Biochemist: The target is an anti-sigma factor from Streptomyces.

Target sequence: MPEPAEPPEPEPADETSADPERRALPADAAAMWLVRASGELDLDTVGALREELEEAAARYPVVILDLSLVDFGDSSFLNFLIRVRATTRLRLVAPTEPLRQLFALTGTDTVLDVYDTIGEAIDAG

Starting binder sequence: SPAAERRIAELEKEARRIRYNMENIKERYIAGKQFVLNSELSEEEKKLALDRQKEDAPREMVESKARLEEIKAEIAALQ

Predicted complex (target, then binder):
């Protein structure tokens, strides 16, 4: 008797929703959108993130930005965060040490809403 | 003595490195202040950020100045 030997086929992509991260969040997170950033962010590289954040800010009163994979950000990126913050409630999660140093040096850590985890950012209400 | 001369040279090299780093720190804080002043933060938020800068600005400078005084005293003792 032959034994079956097949790998599982990949499932269809998540075509059902533009907001798959929102569906995974607690019920009060329906007013929230999660954006993840990565890499080095400066004037030349922030464009795609800017478009995504501006689109989210237009649709959601709270936007959560995961910075845990951002290796670098400069003053152009910081100024961009300040601009987005004026249009939505922006919650920053897990900024890396270079970003934490930039925030502290400028004193903007007193005005930016920073959390250690995505869960804490969701729970802040 | 040759040992004292070597130690003095080592201390002077450390002092130059510390002074160089202190200038870099000053330049970064000046740039940070200018960033806040030119930002789109509200006037209240600018005040908070600038006050935060003043509270944190001197720690590395204080530690650097203290080390420079220790170096100065040790060099004087070796001469």
């Amino acid at each position: 008797m032959p034994e079956p030997a097949e790998p599982p086929e990949p499932e269809p992509a998540d075509e059902t929703s533009a907001d798959p991260e929102r569906r995974a969040l607690p019920a009060d997170a329906a007013a929230m959108w999660l954006v993840r950033a990565s890499g080095e962010l400066d004037l030349d590289t922030v464009g795609a993130l800017r478009e995504e954040l501006e689109e989210a800010a237009a649709r959601y009163p709270v936007v959560i930005l995961d910075l845990s994979l951002v290796d670098f950000g400069d003053s152009s990126f910081l100024n961009f965060l300040i601009r987005v913050r004026a249009t939505t409630r922006l919650r920053l999660v897990a900024p890396t040490e270079p970003l934490r140093q930039l925030f502290a040096l400028t004193g903007t850590d007193t005005v930016l809403d920073v959390y250690d985890t995505i869960g804490e950012a969701i729970d802040a209400g | 003595s040759p040992a004292a001369e070597r130690r003095i040279a080592e201390l002077e090299k450390e002092a130059r490195r510390i002074r160089y780093n202190m200038e870099n720190i000053k330049e970064r804080y000046i740039a940070g202040k200018q960033f806040v002043l030119n930002s789109e933060l509200s006037e209240e938020e600018k005040k908070l950020a600038l006050d935060r800068q003043k509270e944190d600005a001197p720690r590395e400078m204080v530690e650097s100045k203290a080390r420079l005084e220790e170096i100065k005293a040790e060099i004087a003792a070796l001469q």

Structural biologist: All the structures and binding changes here are computed predictions, not measurements.

Biochemist: The first round is Glu60→Leu in the binder. Would leaving it out mean missing a better binder?

Structural biologist: Yes, keep it; it is predicted to bind far better. Glu60, on the binder's second helix, has no stable partner, whereas leucine rests against the target's Ala104 and Leu105. Covering that nonpolar patch probably explains the gain. Nearby, binder Asp56 now meets target Ala104, and binder Gln53 contacts target Leu105, moving its hydrogen bond from the backbone of Thr106 to that of Leu105. This becomes the best design so far.

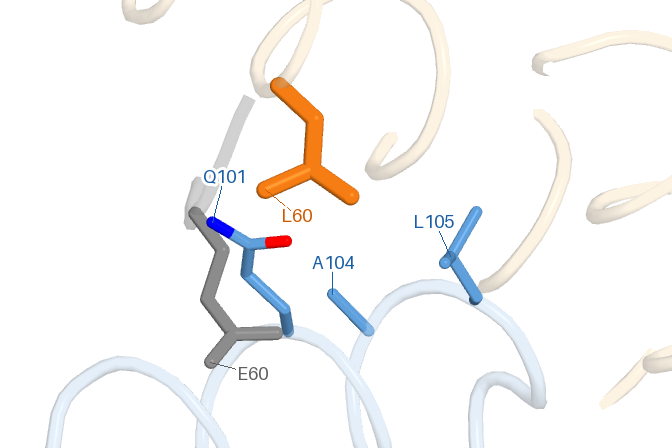
Glu60→Leu, with the old binder overlaid on the new pose, the old side chain gray, the new one orange, and target Gln101, Ala104 and Leu105 blue. Dashes in these pictures mark polar contacts in a single prediction; the text follows the consensus of the predictions, so the two can differ.

Biochemist: Weaker or stronger: that design with Gly32→Tyr?

Structural biologist: Weaker, by prediction, so glycine stays. Gly32, on the binder's first helix, only grazes target Leu105 and Thr106. Tyrosine reaches target Ile82, Gly107, Thr108 and Val111, and its backbone hydrogen-bonds to that of Thr106, but the binder sits differently. The ring may be too large for the original arrangement.

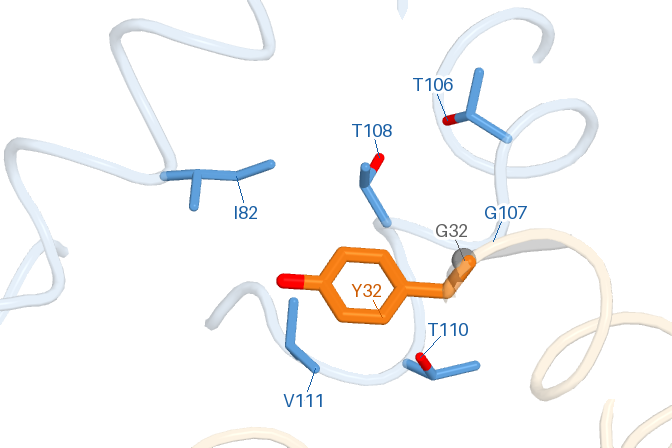
Gly32→Tyr, overlaid in the variant's pose, with target Ile82, Thr106, Gly107, Thr108 and Val111.

Biochemist: Does Val36→Thr leave the binder's affinity intact?

Structural biologist: Yes, predicted affinity is about the same. Valine, on the first helix, leans on target Thr106; the similarly shaped threonine hydrogen-bonds to that residue's backbone instead. The trade seems even, and Val36 stays.

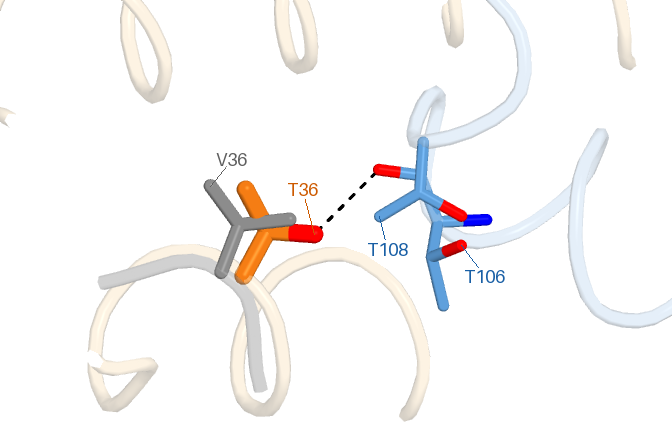
Val36→Thr beside target Thr106 and Thr108.

Biochemist: Is Gln53→Leu bad news for binding?

Structural biologist: Yes, modelled binding suffers badly. Gln53, on the binder's second helix, touches target Leu105 and Thr106 and hydrogen-bonds to the Leu105 backbone. Leucine lies against target Thr106 and Gly107, but its side chain cannot make that bond, a likely cause of the decline. Binder Leu48 gains contact with target Val111, while binder Val36, Leu41 and Arg52 each lose some packing.

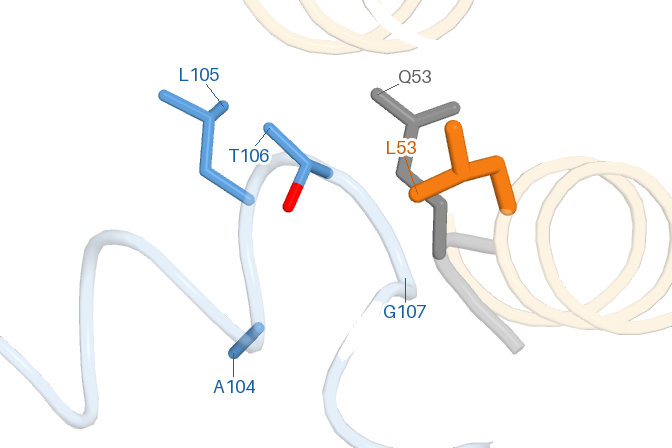
Gln53→Leu with target Ala104, Leu105, Thr106 and Gly107.

Biochemist: Would you keep the Arg52→Gln variant or drop it?

Structural biologist: Drop it; predicted binding is far worse. Arg52, on the binder's second helix, lies along target Gly107, Asp109 and Thr110 and forms a salt bridge with Asp109. Neutral glutamine gives up that charge pairing. The binder shifts, and glutamine instead meets target Arg85, hydrogen-bonding to its backbone.

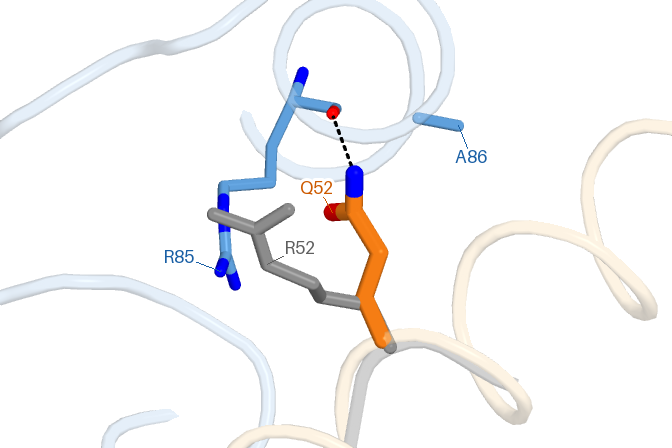
Arg52→Gln, overlaid in the variant's pose, with target Arg85 and Ala86.

Biochemist: If I leave Arg52→Ser off the panel, am I missing a better binder?

Structural biologist: No, drop it; computed binding declines steeply. Serine is short and uncharged, so it offers neither arginine's reach nor its attraction to target Asp109. The binder again changes position, leaving serine just brushing target Arg85 and Val111.

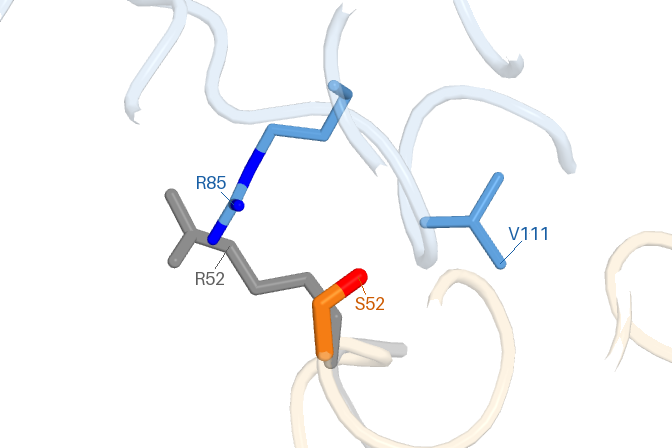
Arg52→Ser, overlaid in the variant's pose, with target Arg85 and Val111.

Biochemist: Is the binder weaker or stronger with Ala49→Leu?

Structural biologist: Much weaker, in the prediction. Ala49, on the binder's second helix, fits against target Gly107, where the absence of a side chain allows a close approach. Leucine plausibly crowds that spot, although this variant cannot be placed reliably enough to describe its contacts.

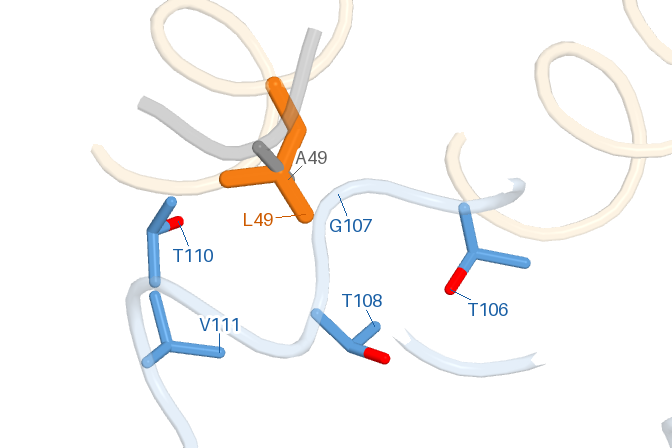
Ala49→Leu with target Thr106, Gly107, Thr108, Thr110 and Val111.

Biochemist: Does affinity hold with Arg52→Tyr?

Structural biologist: No, predicted affinity drops sharply. Tyrosine settles against target Arg85 in a different binding arrangement, without the salt bridge to target Asp109. A large side chain alone apparently cannot stand in for arginine.

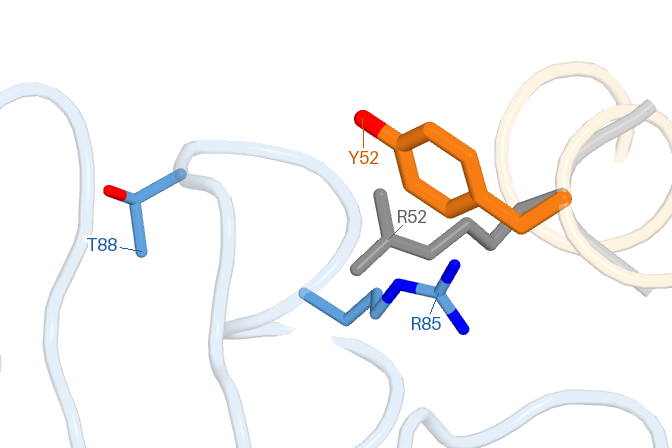
Arg52→Tyr, overlaid in the variant's pose, with target Arg85 and Thr88.

Biochemist: Frankly, is Leu41→Glu bad news?

Structural biologist: Yes, binding is expected to suffer greatly. Leu41, in the loop between the binder's helices, nestles against target Ile82 and Val111. Burying a charge beside those hydrophobic side chains is probably costly, but the variant's placement is too uncertain to say where glutamate goes.

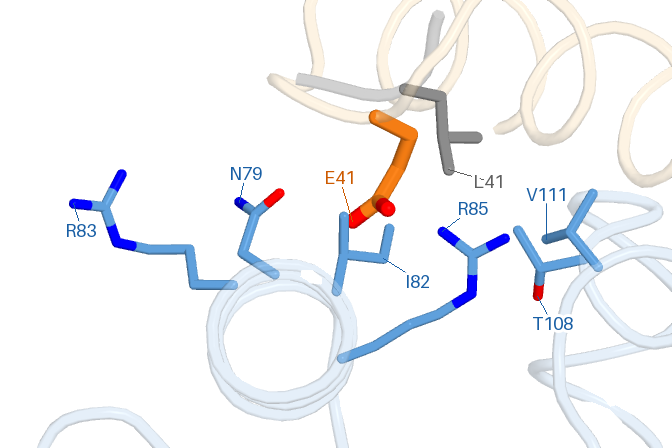
Leu41→Glu, overlaid in the earlier design's pose, with target Ile82, Arg83, Arg85 and Val111.

Biochemist: Keep or drop Ala49→Tyr?

Structural biologist: Drop it; modelled binding is far weaker. Alanine's close fit at target Gly107 gives way to another docking arrangement, in which tyrosine contacts target Ile82, Arg85, Ala86 and Val111 and hydrogen-bonds to the backbones of Ile82 and Ala86. As with leucine, the original site seems to lack room, and the new contacts do not compensate.

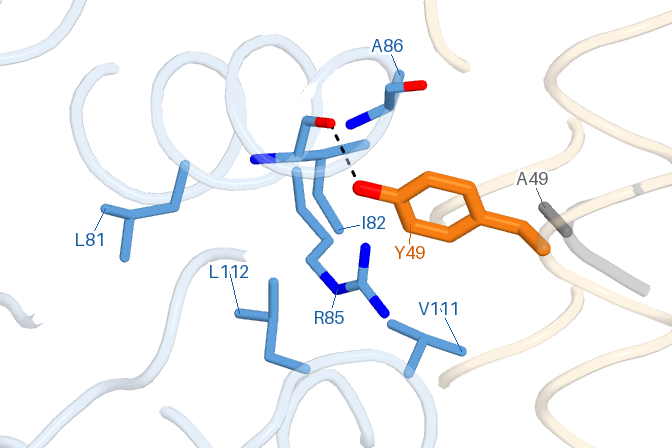
Ala49→Tyr, overlaid in the variant's pose, with target Ile82, Arg85, Ala86 and Val111.

Biochemist: Would skipping Phe35→Leu cost me a better binder?

Structural biologist: No, predicted binding declines. Phe35, on the binder's first helix, spans target Ser75, Leu78, Asn79, Ile82 and Thr106. Leucine retains Ser75, Leu78 and Thr106 but loses Asn79 and Ile82. It is still hydrophobic, so the breadth of the aromatic ring is probably what matters.

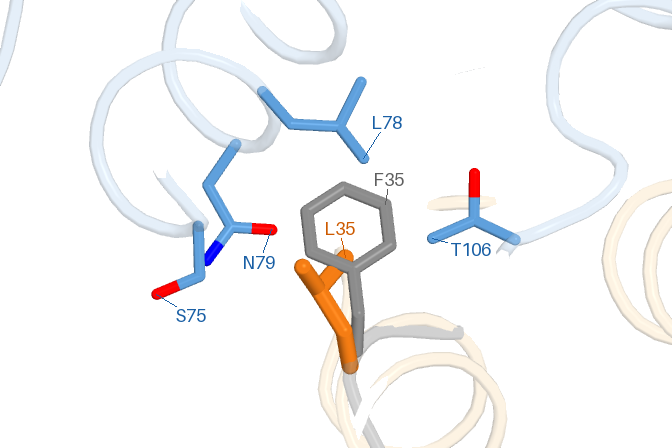
Phe35→Leu, overlaid in the variant's pose, with target Ser75, Leu78, Asn79 and Thr106.

Biochemist: Weaker or stronger with Leu60→Met?

Structural biologist: Neither; predicted binding is about level. Leucine covers target Ala104 and Leu105, while methionine covers Gln101 and Leu105. Either nonpolar side chain appears to suit this patch, and the binder keeps Leu60.

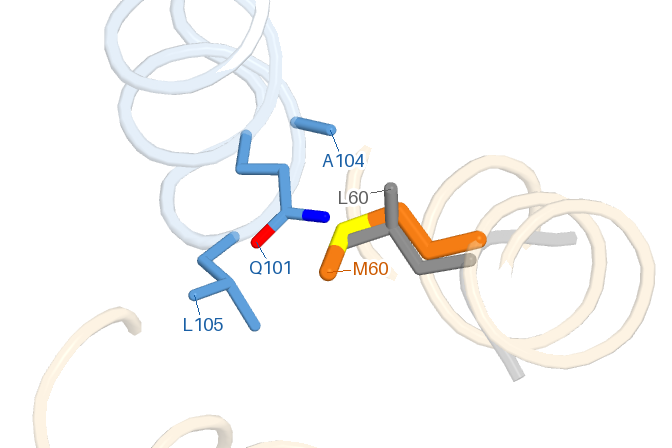
Leu60→Met beside target Gln101, Ala104 and Leu105.

Biochemist: Does Leu41→Lys leave affinity intact?

Structural biologist: No, computed affinity falls a long way. Leucine fits against target Ile82 and Val111, but with lysine no dependable binding arrangement emerges. Both charges fare poorly here, which suggests that the site needs a nonpolar side chain.

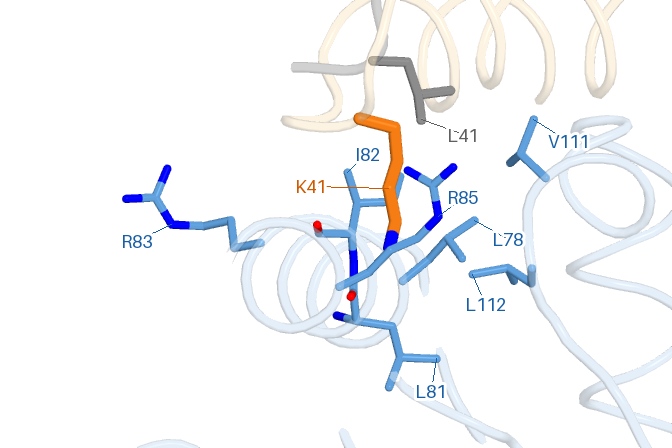
Leu41→Lys, overlaid in the earlier design's pose, with target Ile82, Arg83, Arg85 and Val111.

Biochemist: Is Arg52→Met good or bad news for binding?

Structural biologist: Bad news; predicted binding is far poorer. Methionine is long and flexible but uncharged, and it ends up on target Arg85 and Ala86 with the binder repositioned. Every replacement tried here removes the positive charge and alters the docking, suggesting that the salt bridge to target Asp109 holds the binder in register.

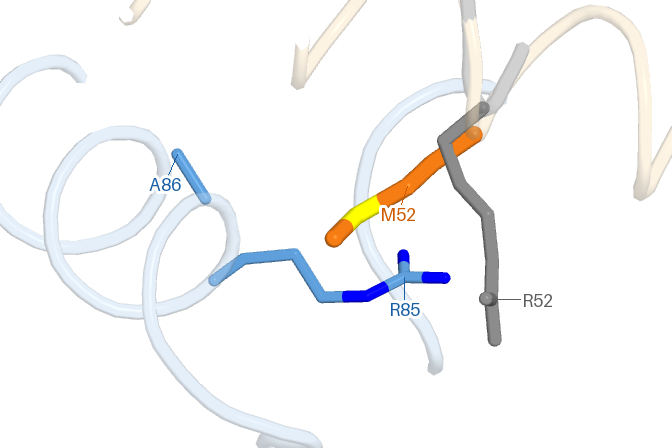
Arg52→Met, overlaid in the variant's pose, with target Arg85 and Ala86.

Biochemist: Would you keep Asp56→Asn or drop it?

Structural biologist: Keep it; predicted binding improves. Asp56, on the binder's second helix, touches target Ala104 but puts a negative charge near target Asp109. Asparagine preserves that contact and hydrogen-bonds to both Asp109 and the Ala104 backbone. An amide of nearly the same size likely turns repulsion into attraction. Although binder Leu41 loses touch with target Val111, this is now the best design so far.

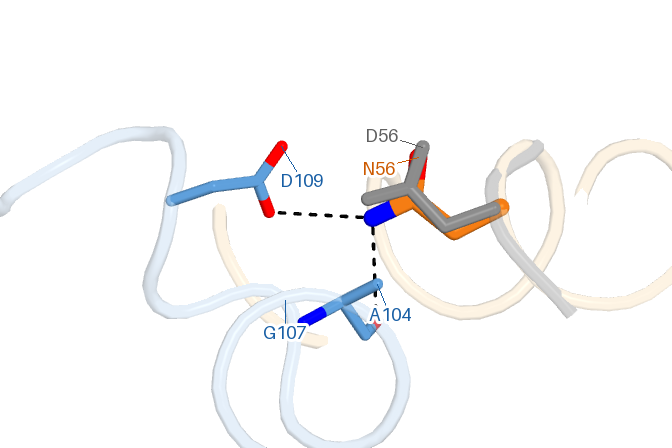
Asp56→Asn with target Ala104, Gly107 and Asp109.

Biochemist: Starting from that design, would passing over Leu41→Tyr mean missing a better binder?

Structural biologist: No, drop it; it is predicted to bind far worse. Leucine here touches only target Ile82, while tyrosine also reaches Thr108 and Val111, and binder Glu40 loses its packing against target Arg83. The ring might disturb the loop, but the contacts don't explain so large a decline.

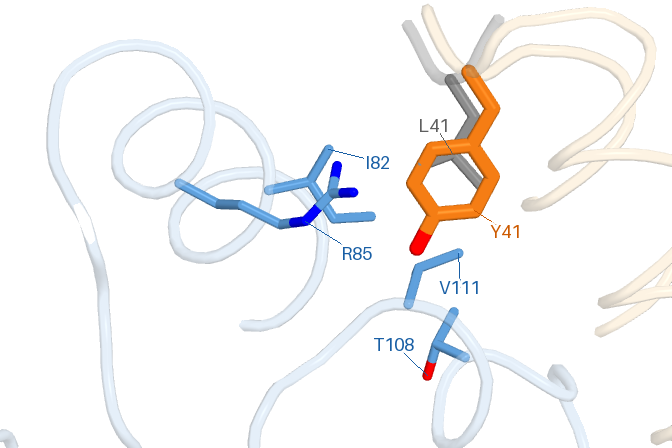
Leu41→Tyr with target Ile82, Arg85, Thr108 and Val111.

Biochemist: Weaker or stronger: the binder with Gly32→Val?

Structural biologist: Neither; modelled binding hardly shifts, so glycine stays. Valine rests on target Leu105 and Thr106, which glycine only skims. Binder Tyr29 gains contact with target Leu105, and binder Gln53 moves its hydrogen bond back to the target's Thr106 backbone. However, binder Arg28 loses its hydrogen bond to target Gln101, and binder Val36 leaves target Thr106. The gains and losses seem to cancel.

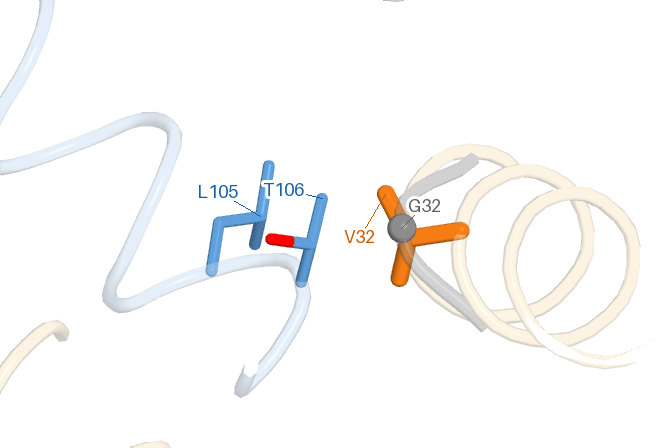
Gly32→Val beside target Leu105 and Thr106.

Biochemist: Which design comes out best overall?

Structural biologist: The one carrying Glu60→Leu and Asp56→Asn. It is predicted to bind far better than the start, and its interface is modelled with confidence.

Final binder sequence: SPAAERRIAELEKEARRIRYNMENIKERYIAGKQFVLNSELSEEEKKLALDRQKENAPRLMVESKARLEEIKAEIAALQ

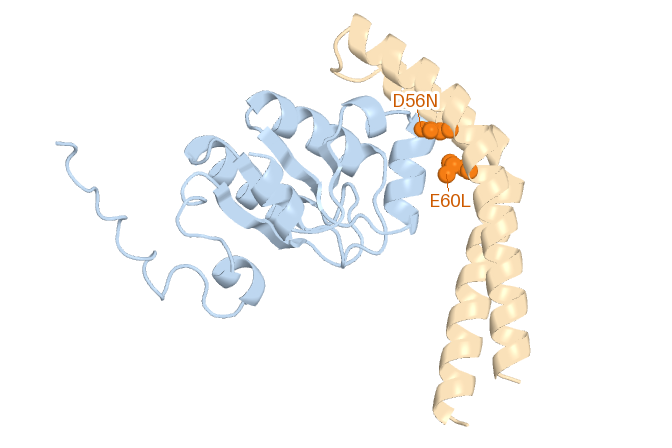
The whole final complex, with the target pale blue, the binder pale orange, and the Glu60→Leu and Asp56→Asn side chains as orange spheres.

Biochemist: So what does this target want from a binder?

Structural biologist: The predictions favor well-fitted nonpolar side chains against the target's helices. That means leucine or methionine at binder position 60 over target Leu105, phenylalanine at 35 across target Leu78, Asn79 and Ile82, and leucine at 41 beside target Ile82.

They also favor specific polar partners. Binder Arg52 pairs with target Asp109, binder Asn56 hydrogen-bonds to that same aspartate and the target's Ala104 backbone, and binder Gln53 bonds to the target's Leu105 backbone. Binder Glu40 and Glu45 form salt bridges with target Arg83 and Arg85, respectively, though no round tests their importance.

On the binder, position 49 does best as a small alanine facing target Gly107, position 32 accepts glycine or valine, and position 36 accepts valine or threonine. The predictions argue against bulk at 49, tyrosine at 32 or 41, either charge at 41, acidic residues at 56 or 60, and giving up the ring at 35, the positive charge at 52 or the hydrogen bond at 53. New contacts that come with a displaced binder are consistently predicted to be a poor trade.